# Antibody swaps against a death-on-curing family toxin

The target is a type II toxin-antitoxin system death-on-curing family toxin from Marinihelvus fidelis, possibly just one domain of it.

Target sequence: MRNRAVFYWLDKPEILAQQRLLIDIYGGAHGVLNEGALDSTLARPVNLNAYEGVDDPCRLAACYGYGFAKNHCFVDGNKRVALVTMDVFLGLHDLDLCASEPEAVAIILALCTDDLNEDELARWLRLNTRPLD

Starting antibody Fv, with heavy (HC) and light (LC) chains each numbered sequentially: VH: QVQLVQSGAEVKKPGSSVKVSCKASGYTFTSYKMNWVRQAPGQGLEWMGWIRPKYGLTYYNPKFKGRVTITADKSTSTAYMELSSLRSEDTAVYYCARLSITRDKNYWGQGTTVTVSS VL: DIVMTQSPDSLAVSLGERATINCRSSQSLLTISGIDFLEWYQQKPGQPPKLLIYKASTRASGVPDRFSGSGSGTDFTLTISSLQAEDVAVYYCFHQNNIPATFGGGTKVEIK

Computed backbone of the complex, before any changes:
Amino acid sequence: MRNRAVFYWLDKPEILAQQRLLIDIYGGAHGVLNEGALDSTLARPVNLNAYEGVDDPCRLAACYGYGFAKNHCFVDGNKRVALVTMDVFLGLHDLDLCASEPEAVAIILALCTDDLNEDELARWLRLNTRPLD
Amino acid sequence: QVQLVQSGAEVKKPGSSVKVSCKASGYTFTSYKMNWVRQAPGQGLEWMGWIRPKYGLTYYNPKFKGRVTITADKSTSTAYMELSSLRSEDTAVYYCARLSITRDKNYWGQGTTVTVSS
Amino acid sequence: DIVMTQSPDSLAVSLGERATINCRSSQSLLTISGIDFLEWYQQKPGQPPKLLIYKASTRASGVPDRFSGSGSGTDFTLTISSLQAEDVAVYYCFHQNNIPATFGGGTKVEIK
């Protein structure tokens, strides 16, 4: 009846692979610091969609980004995982995050210092994404 | 129109290397992964790896044990796959492909035949 | 690694008859969204693969109604309800749910 957008939800093996690659490139320690935090971070965007009816890919990407930036899932690389995860999620759904890398890094840092909240992150994503195709 | 155009056929000797190019057009090159897939004569399809050009991130099928290097040149919208220490079993058609998970927007290059013979 | 096992390896079917191809994955492809991200490709000689089915059961644009995908979890089926001459090809199942992405071994479909 209703045409609901179908989302590809990022799973643990994909995120672990991302963290491993980012650590190999930029340095730091591999590994999960808090498995429960990782599980809850991956579940929350799914729950927003399923139970709160959130269909905005930018809001869902912000949910991933907030969680990875703030929940200390990994020993190292949490900020980079947050940025790359938002970009990957948006790209899977035909959206291009077109902000400069320095601006995107600054936004993640503002999130980590509580100068930006999750809803403001979503708004920034909407202003800095464009449709592909 | 999305288009992936690959370099021409190659004949190589064992122990050498080959580098296949894949020029993309009709879409924002940096926004999508580029996959490499090969197919030996009379055999099935085998995924080799991908690159995300925006970040230069690469994943490789461990079957190739570090013999594969995938790169991208953002300024020319071109991806490359280099396979080193070639063996006769590396004789195959090599494809680049932009593959979607959630949609039917899949695009394949025309394939590049690499023949490894002494 | 998720191993994708197709059966049969080859299949001869009379024109207008049903062809059925099976694919089994060594791990479930059912995601927490309730969707199996499993694809079916058709490949004719000298051509790259062509997407037929994605998300296990959704036909790609321009694919005739005689092609249908079904199944969930670890067991999937591609059905050609009334085989046509142009359907002679090799068919592959494929996933990219984790690394490495893997194809099934292929099923060659021929006219009997």

Every structure and binding outcome described here is computed, not measured.

## HC Arg52Asn + Tyr55Phe + Tyr59Arg + Arg103Leu

How should this mutant rank against the starting design?

Prediction: Far below it.

In the starting design, HC Arg52 forms a salt bridge with target Asp87, and HC Tyr55 hydrogen-bonds to the same aspartate. HC Arg103 pairs with target Asp94, while HC Tyr59 rests against target Ala17. The mutant cannot be placed reliably on the toxin. Stripping partners from these acidic residues is a plausible cause, though no swap can be blamed individually. The starting design stays.

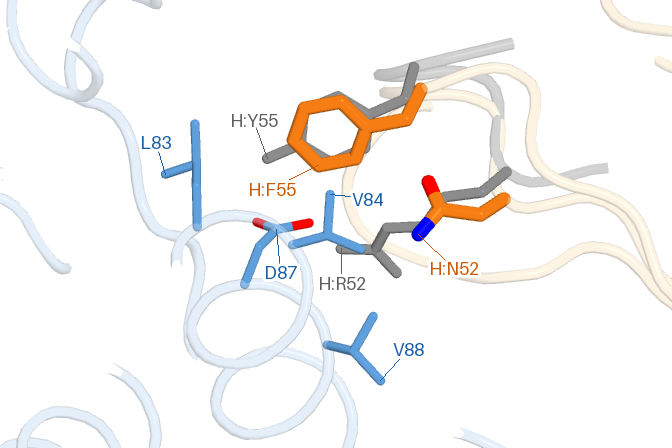
HC Tyr55Phe and Arg52Asn near target Leu83, Val84, Asp87 and Val88, with old side chains gray, new ones orange and target residues blue. Throughout, dashed lines are the polar contacts of just the one model drawn; the description keeps to bonds found in a majority of the models.

## HC Ser31Leu + Tyr32Met + Tyr55Thr + Ile101Arg

Imagine a binder that differs from the start only by these swaps. How would its affinity compare?

Prediction: Much lower affinity.

HC Ser31, Tyr32 and Tyr55 originally hydrogen-bond to target Asp96, Asp133 and Asp87, respectively. Leucine and methionine lack hydroxyls, and threonine has far less reach than tyrosine. HC Ile101, which lies against target Tyr8 and Leu92, becomes charged in a greasy setting. Any of these could explain why no convincing complex emerges, and the swaps are dropped.

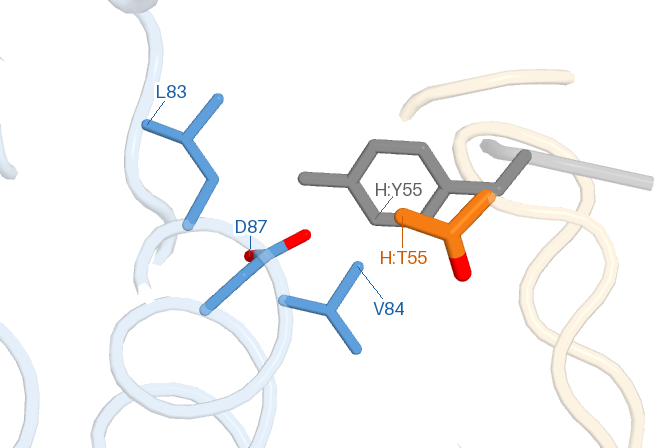
HC Tyr55Thr beside target Leu83, Val84 and Asp87.

## HC Arg52Trp + LC Ile32Leu + Phe37Tyr + Asn98Val

Judge this mutant against the start: does predicted binding drop?

Prediction: No, it climbs sharply.

HC Trp52 gives up the salt bridge but lies against target Asp87 and Val88, where a broad ring may suit the partly nonpolar surface. LC Leu32 touches target Asp11 instead of Trp9 and Val46. LC Tyr37 keeps the contact with target Tyr8, and LC Val98, like the asparagine before it, has no lasting contact.

Elsewhere, HC Tyr55 and Leu57 pick up target Leu83 and Ile25, while HC Arg98 loses its salt bridge to target Asp133. The credit belongs to the whole set, which becomes the best design so far.

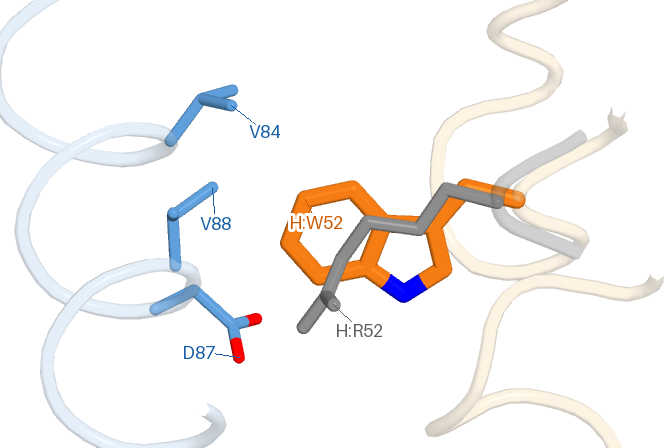
HC Arg52Trp with target Val84, Asp87 and Val88.

## HC Trp50Val + Arg98Tyr + Ile101Thr + Arg103Ser

Would these swaps disrupt predicted binding?

Prediction: Yes, severely.

HC Trp50 and Arg98 only graze the target, although they could help shape the binding loops. More directly, threonine offers target Tyr8 and Leu92 less nonpolar surface than HC Ile101 does, and serine cannot replace the salt bridge from HC Arg103 to target Asp94. With no trustworthy model of the complex, these remain inferences. None of the swaps is kept.

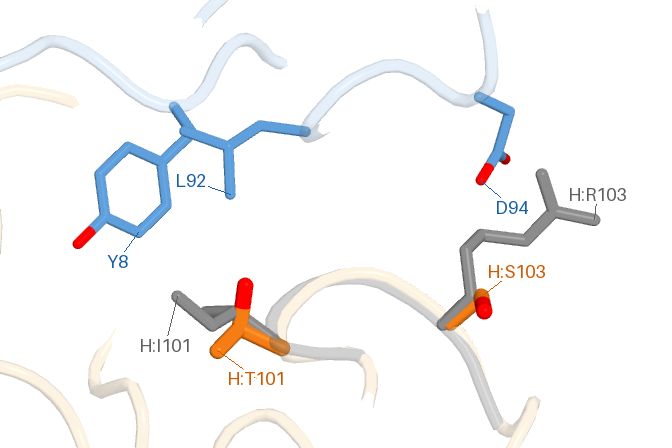
HC Ile101Thr and Arg103Ser, overlaid on the earlier design's pose, near target Tyr8, Leu92 and Asp94.

## HC Thr102Ile

How does predicted binding shift, if at all, with this swap?

Prediction: It shifts far downward.

HC Thr102, in CDR-H3, nestles against target Tyr8 and Leu92 and hydrogen-bonds to the Leu92 backbone. Isoleucine retains only the packing against Leu92. Both side chains branch near the backbone, but isoleucine is larger and has no hydroxyl, suggesting that this spot needs something small and polar. Threonine stays.

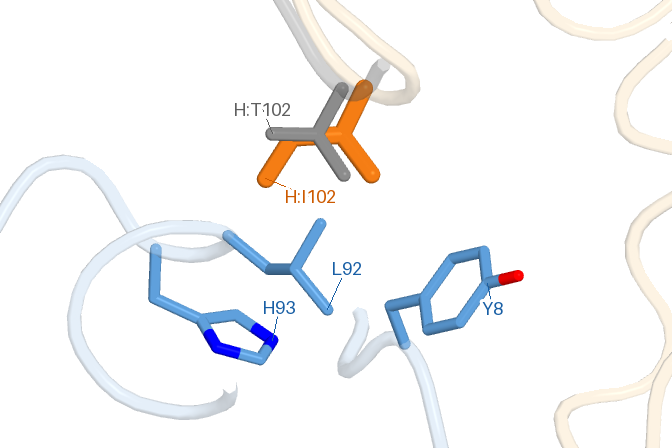
HC Thr102Ile among target Tyr8, Leu92 and His93.

## LC Ile99Met

Where should this mutant rank against the best design so far?

Prediction: Above it.

Neither isoleucine nor methionine at this CDR-L3 position touches the target consistently in these models. The added contact lies elsewhere, between HC Tyr32 and target Asp133, and does not clearly explain the gain. The swap is carried forward.

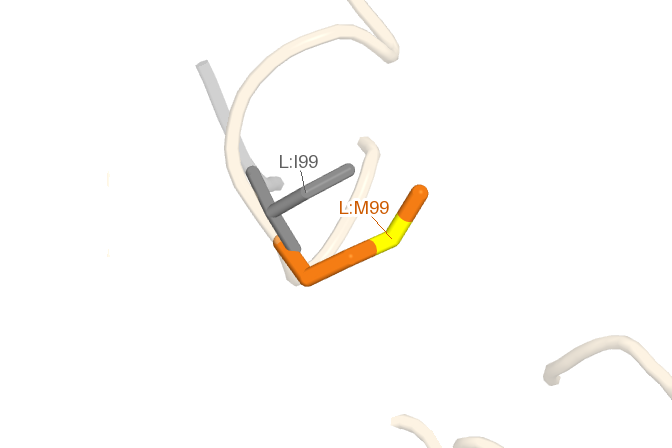
LC Ile99Met, with no target residue close enough to draw.

## HC Lys54Glu

Suppose only this residue differs from the best design so far. How would affinity compare?

Prediction: Far lower affinity.

HC Lys54, in CDR-H2, forms salt bridges with target Asp87 and Asp96 and hydrogen-bonds to the backbone of target Leu97. Glutamate would put a negative charge among those carboxylates. Repulsion probably explains why the mutant finds no dependable binding position, and lysine is retained.

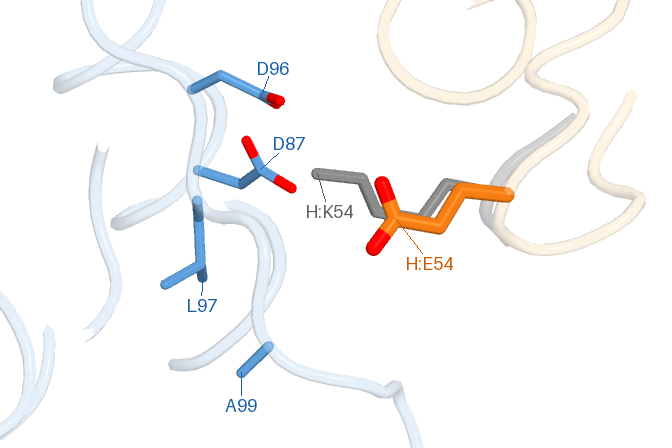
HC Lys54Glu, overlaid on the earlier design's pose, near target Asp87, Asp96, Leu97 and Ala99.

## HC Thr102Arg

Does predicted binding drop with arginine here?

Prediction: Yes, it drops steeply.

In this model of the best design so far, HC Thr102 only brushes target Tyr8 and Leu92, yet the arginine mutant yields no reliable complex. Arginine can donate hydrogen bonds, so polarity alone appears insufficient. Together with the isoleucine result, this suggests limited room. Threonine again stays.

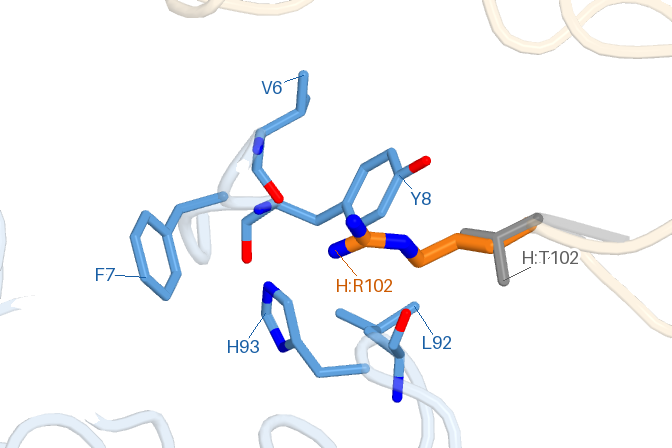
HC Thr102Arg, overlaid on the earlier design's pose, near target Val6, Phe7, Tyr8, Leu92 and His93.

## HC Thr30Val

Would this swap disrupt predicted binding?

Prediction: No, it enhances binding.

Valine replaces a hydroxyl with a methyl group in CDR-H1, and neither residue holds a contact with the target. Nearby HC Tyr32 even stops packing against target Asp133, so the contacts leave the improvement unexplained. The valine joins the best design so far.

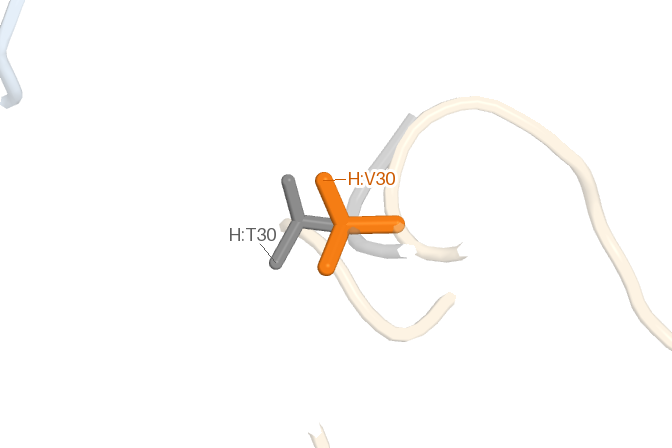
HC Thr30Val, with no target residue near enough to show.

## LC Pro100Met

Which way, if any, does predicted binding move with this mutant?

Prediction: It moves upward.

LC position 100 stays clear of the target before and after, but its CDR-L3 neighbors gain contacts. LC Asn97 meets target Glu14, and LC Val98 meets target Tyr8 and Leu10. Meanwhile, HC Tyr55, HC Leu57 and LC Leu32 let go of target Val84, Leu21 and Asp11, respectively. Removing proline's backbone constraint may let the loop settle more favorably. This swap is kept too.

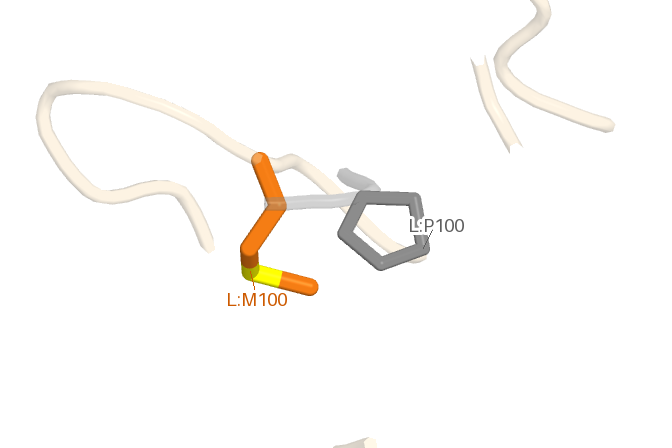
LC Pro100Met, with no target residue within drawing range.

## LC Ser33Asn + Tyr37His + Asn97Leu + Val98Ile

How should this mutant rank against the best design so far?

Prediction: Below it.

LC Asn33 engages target Phe7 and Tyr8 and hydrogen-bonds to the Phe7 backbone, where serine made only glancing contact. LC His37 still meets target Tyr8, and LC Leu97 still meets target Glu14, though a nonpolar side chain may suit that acid less well.

LC Ile98 keeps valine's contacts with target Glu14, Val88 and Leu92 but loses Tyr8 and Leu10. HC Ile101 also leaves Tyr8, while LC Ile35 gains it. This rearrangement may outweigh the new hydrogen bond. The set is discarded.

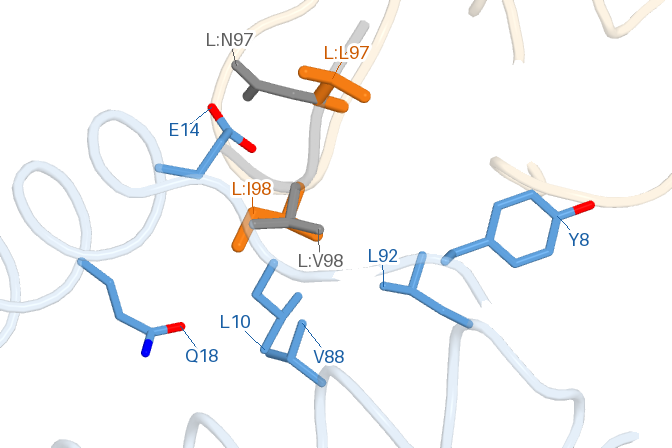
LC Val98Ile and Asn97Leu with target Tyr8, Leu10, Glu14, Gln18, Val88 and Leu92.

## LC Tyr37Asn

Imagine the best design so far with just this swap. How would its affinity compare?

Prediction: Comparable affinity, roughly unchanged.

LC Tyr37 leans on target Tyr8. Asparagine maintains that contact and adds a hydrogen bond, so an aromatic ring seems optional. LC Thr31, Leu32 and Ser33 gain contacts with target Tyr8, Asp11 and Phe7, respectively, while LC Val98 loses Tyr8. The changes appear to balance, and tyrosine remains.

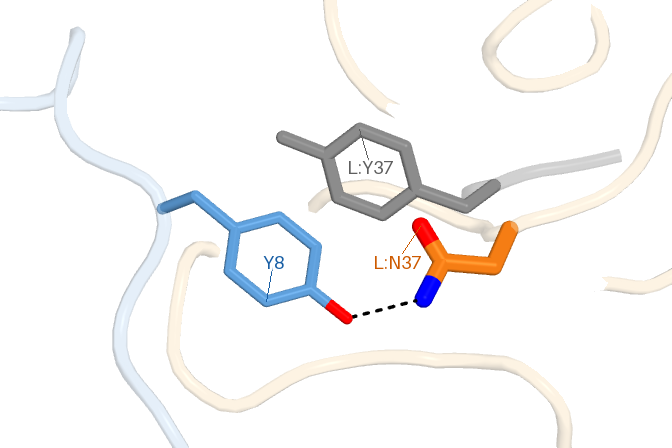
LC Tyr37Asn next to target Tyr8.

## HC Tyr27Gly + Tyr59Arg + Arg103Phe + LC Tyr37Glu

Judge this mutant: does predicted binding drop?

Prediction: Yes, it drops.

HC Gly27 and Arg59 scarcely reach target Asp133 and Leu21, which the tyrosines packed against. HC Phe103 lies against target His93 and Asp94 without arginine's salt bridge, although HC Lys105 now pairs with Asp94. LC Glu37 trades packing on target Tyr8 for a position near the like-charged target Glu14. HC Ile101 and LC Val98 lose Tyr8 as well. Thinner packing and repulsion may both contribute, and these swaps are left behind.

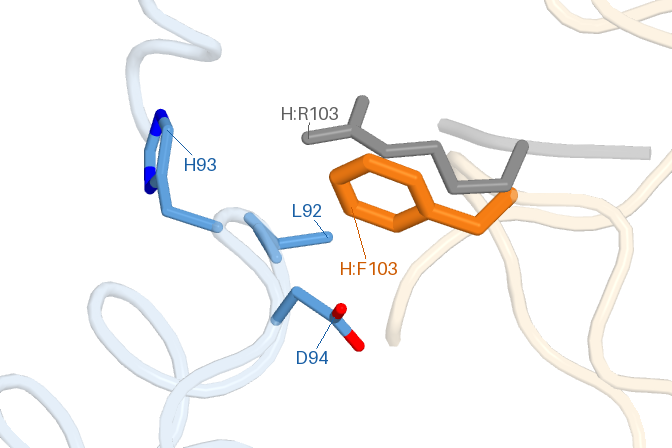
HC Arg103Phe near target Leu92, His93 and Asp94.

## HC Trp52Asn + Tyr55His + Tyr59Ile + LC Ser33Glu

Would this combination disrupt predicted binding?

Prediction: Yes, badly.

HC Asn52 loses tryptophan's hold on target Asp87 and Val88. HC His55 preserves the hydrogen bond to target Asp87 and touches Val84, but no longer reaches Leu83 or Glu101. HC Ile59 still contacts target Leu21. LC Glu33 gains a hydrogen bond to target Trp9, while LC Leu32 and Met99 lose target Trp9 and Leu21, respectively. Shrinking the CDR-H2 aromatics is a likely cost, though no swap is isolated. The set is not kept.

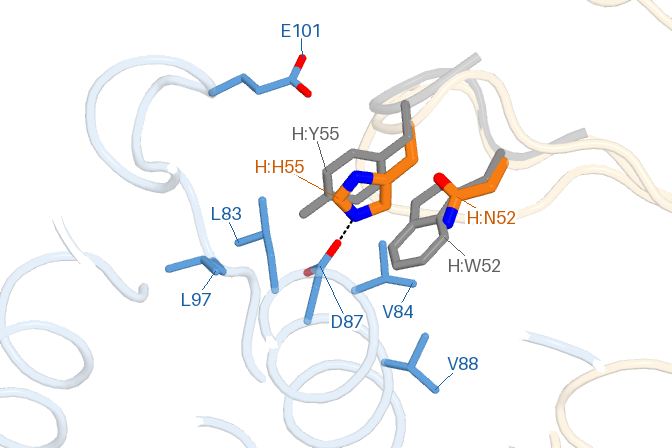
HC Tyr55His and Trp52Asn with target Leu83, Val84, Asp87, Val88, Leu97 and Glu101.

## The resulting design

The best design overall carries HC Thr30Val + Arg52Trp and LC Ile32Leu + Phe37Tyr + Asn98Val + Ile99Met + Pro100Met. It is predicted to bind far better than the start, with a confidently modelled interface.

Final sequence: VH: QVQLVQSGAEVKKPGSSVKVSCKASGYTFVSYKMNWVRQAPGQGLEWMGWIWPKYGLTYYNPKFKGRVTITADKSTSTAYMELSSLRSEDTAVYYCARLSITRDKNYWGQGTTVTVSS VL: DIVMTQSPDSLAVSLGERATINCRSSQSLLTLSGIDYLEWYQQKPGQPPKLLIYKASTRASGVPDRFSGSGSGTDFTLTISSLQAEDVAVYYCFHQNVMMATFGGGTKVEIK

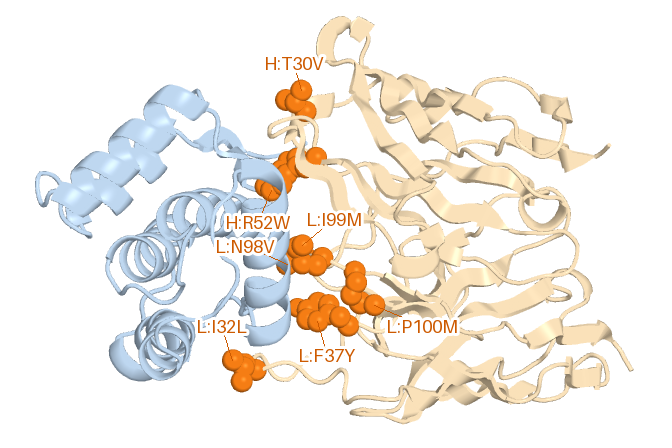
The final complex, with the target pale blue, the binder pale orange and side chains that differ from the start as orange spheres.

## What this target wants from a binder

The predictions favor positive charges and hydrogen-bond donors facing the toxin's aspartates. The clearest case is HC Lys54, between target Asp87 and Asp96. HC Tyr55 also bonds to Asp87, HC Ser31 to Asp96 and HC Arg103 to Asp94, though these were changed only in groups.

They also favor broad nonpolar packing, with HC Trp52 over target Asp87 and Val88, HC Leu57 and Tyr59 against target Leu22 and Leu21, and HC Ile101 against target Tyr8 and Leu92. Beside it, HC position 102 appears to need threonine's compact shape and its hydrogen bond to the Leu92 backbone.

In the final model, LC Val98 contacts target Tyr8, Leu10, Glu14, Val88 and Leu92, while LC Met99 lies along the helix from target Glu14 to Leu21. LC position 37 accepts tyrosine or asparagine. Methionine at LC 100 and valine at HC 30 are favored without direct contact.

The predictions argue against glutamate at HC 54 and larger side chains at HC 102. More tentatively, they discourage asparagine at HC 52, acidic residues near target Glu14 and changes that pull HC Ile101 and LC Val98 away from target Tyr8.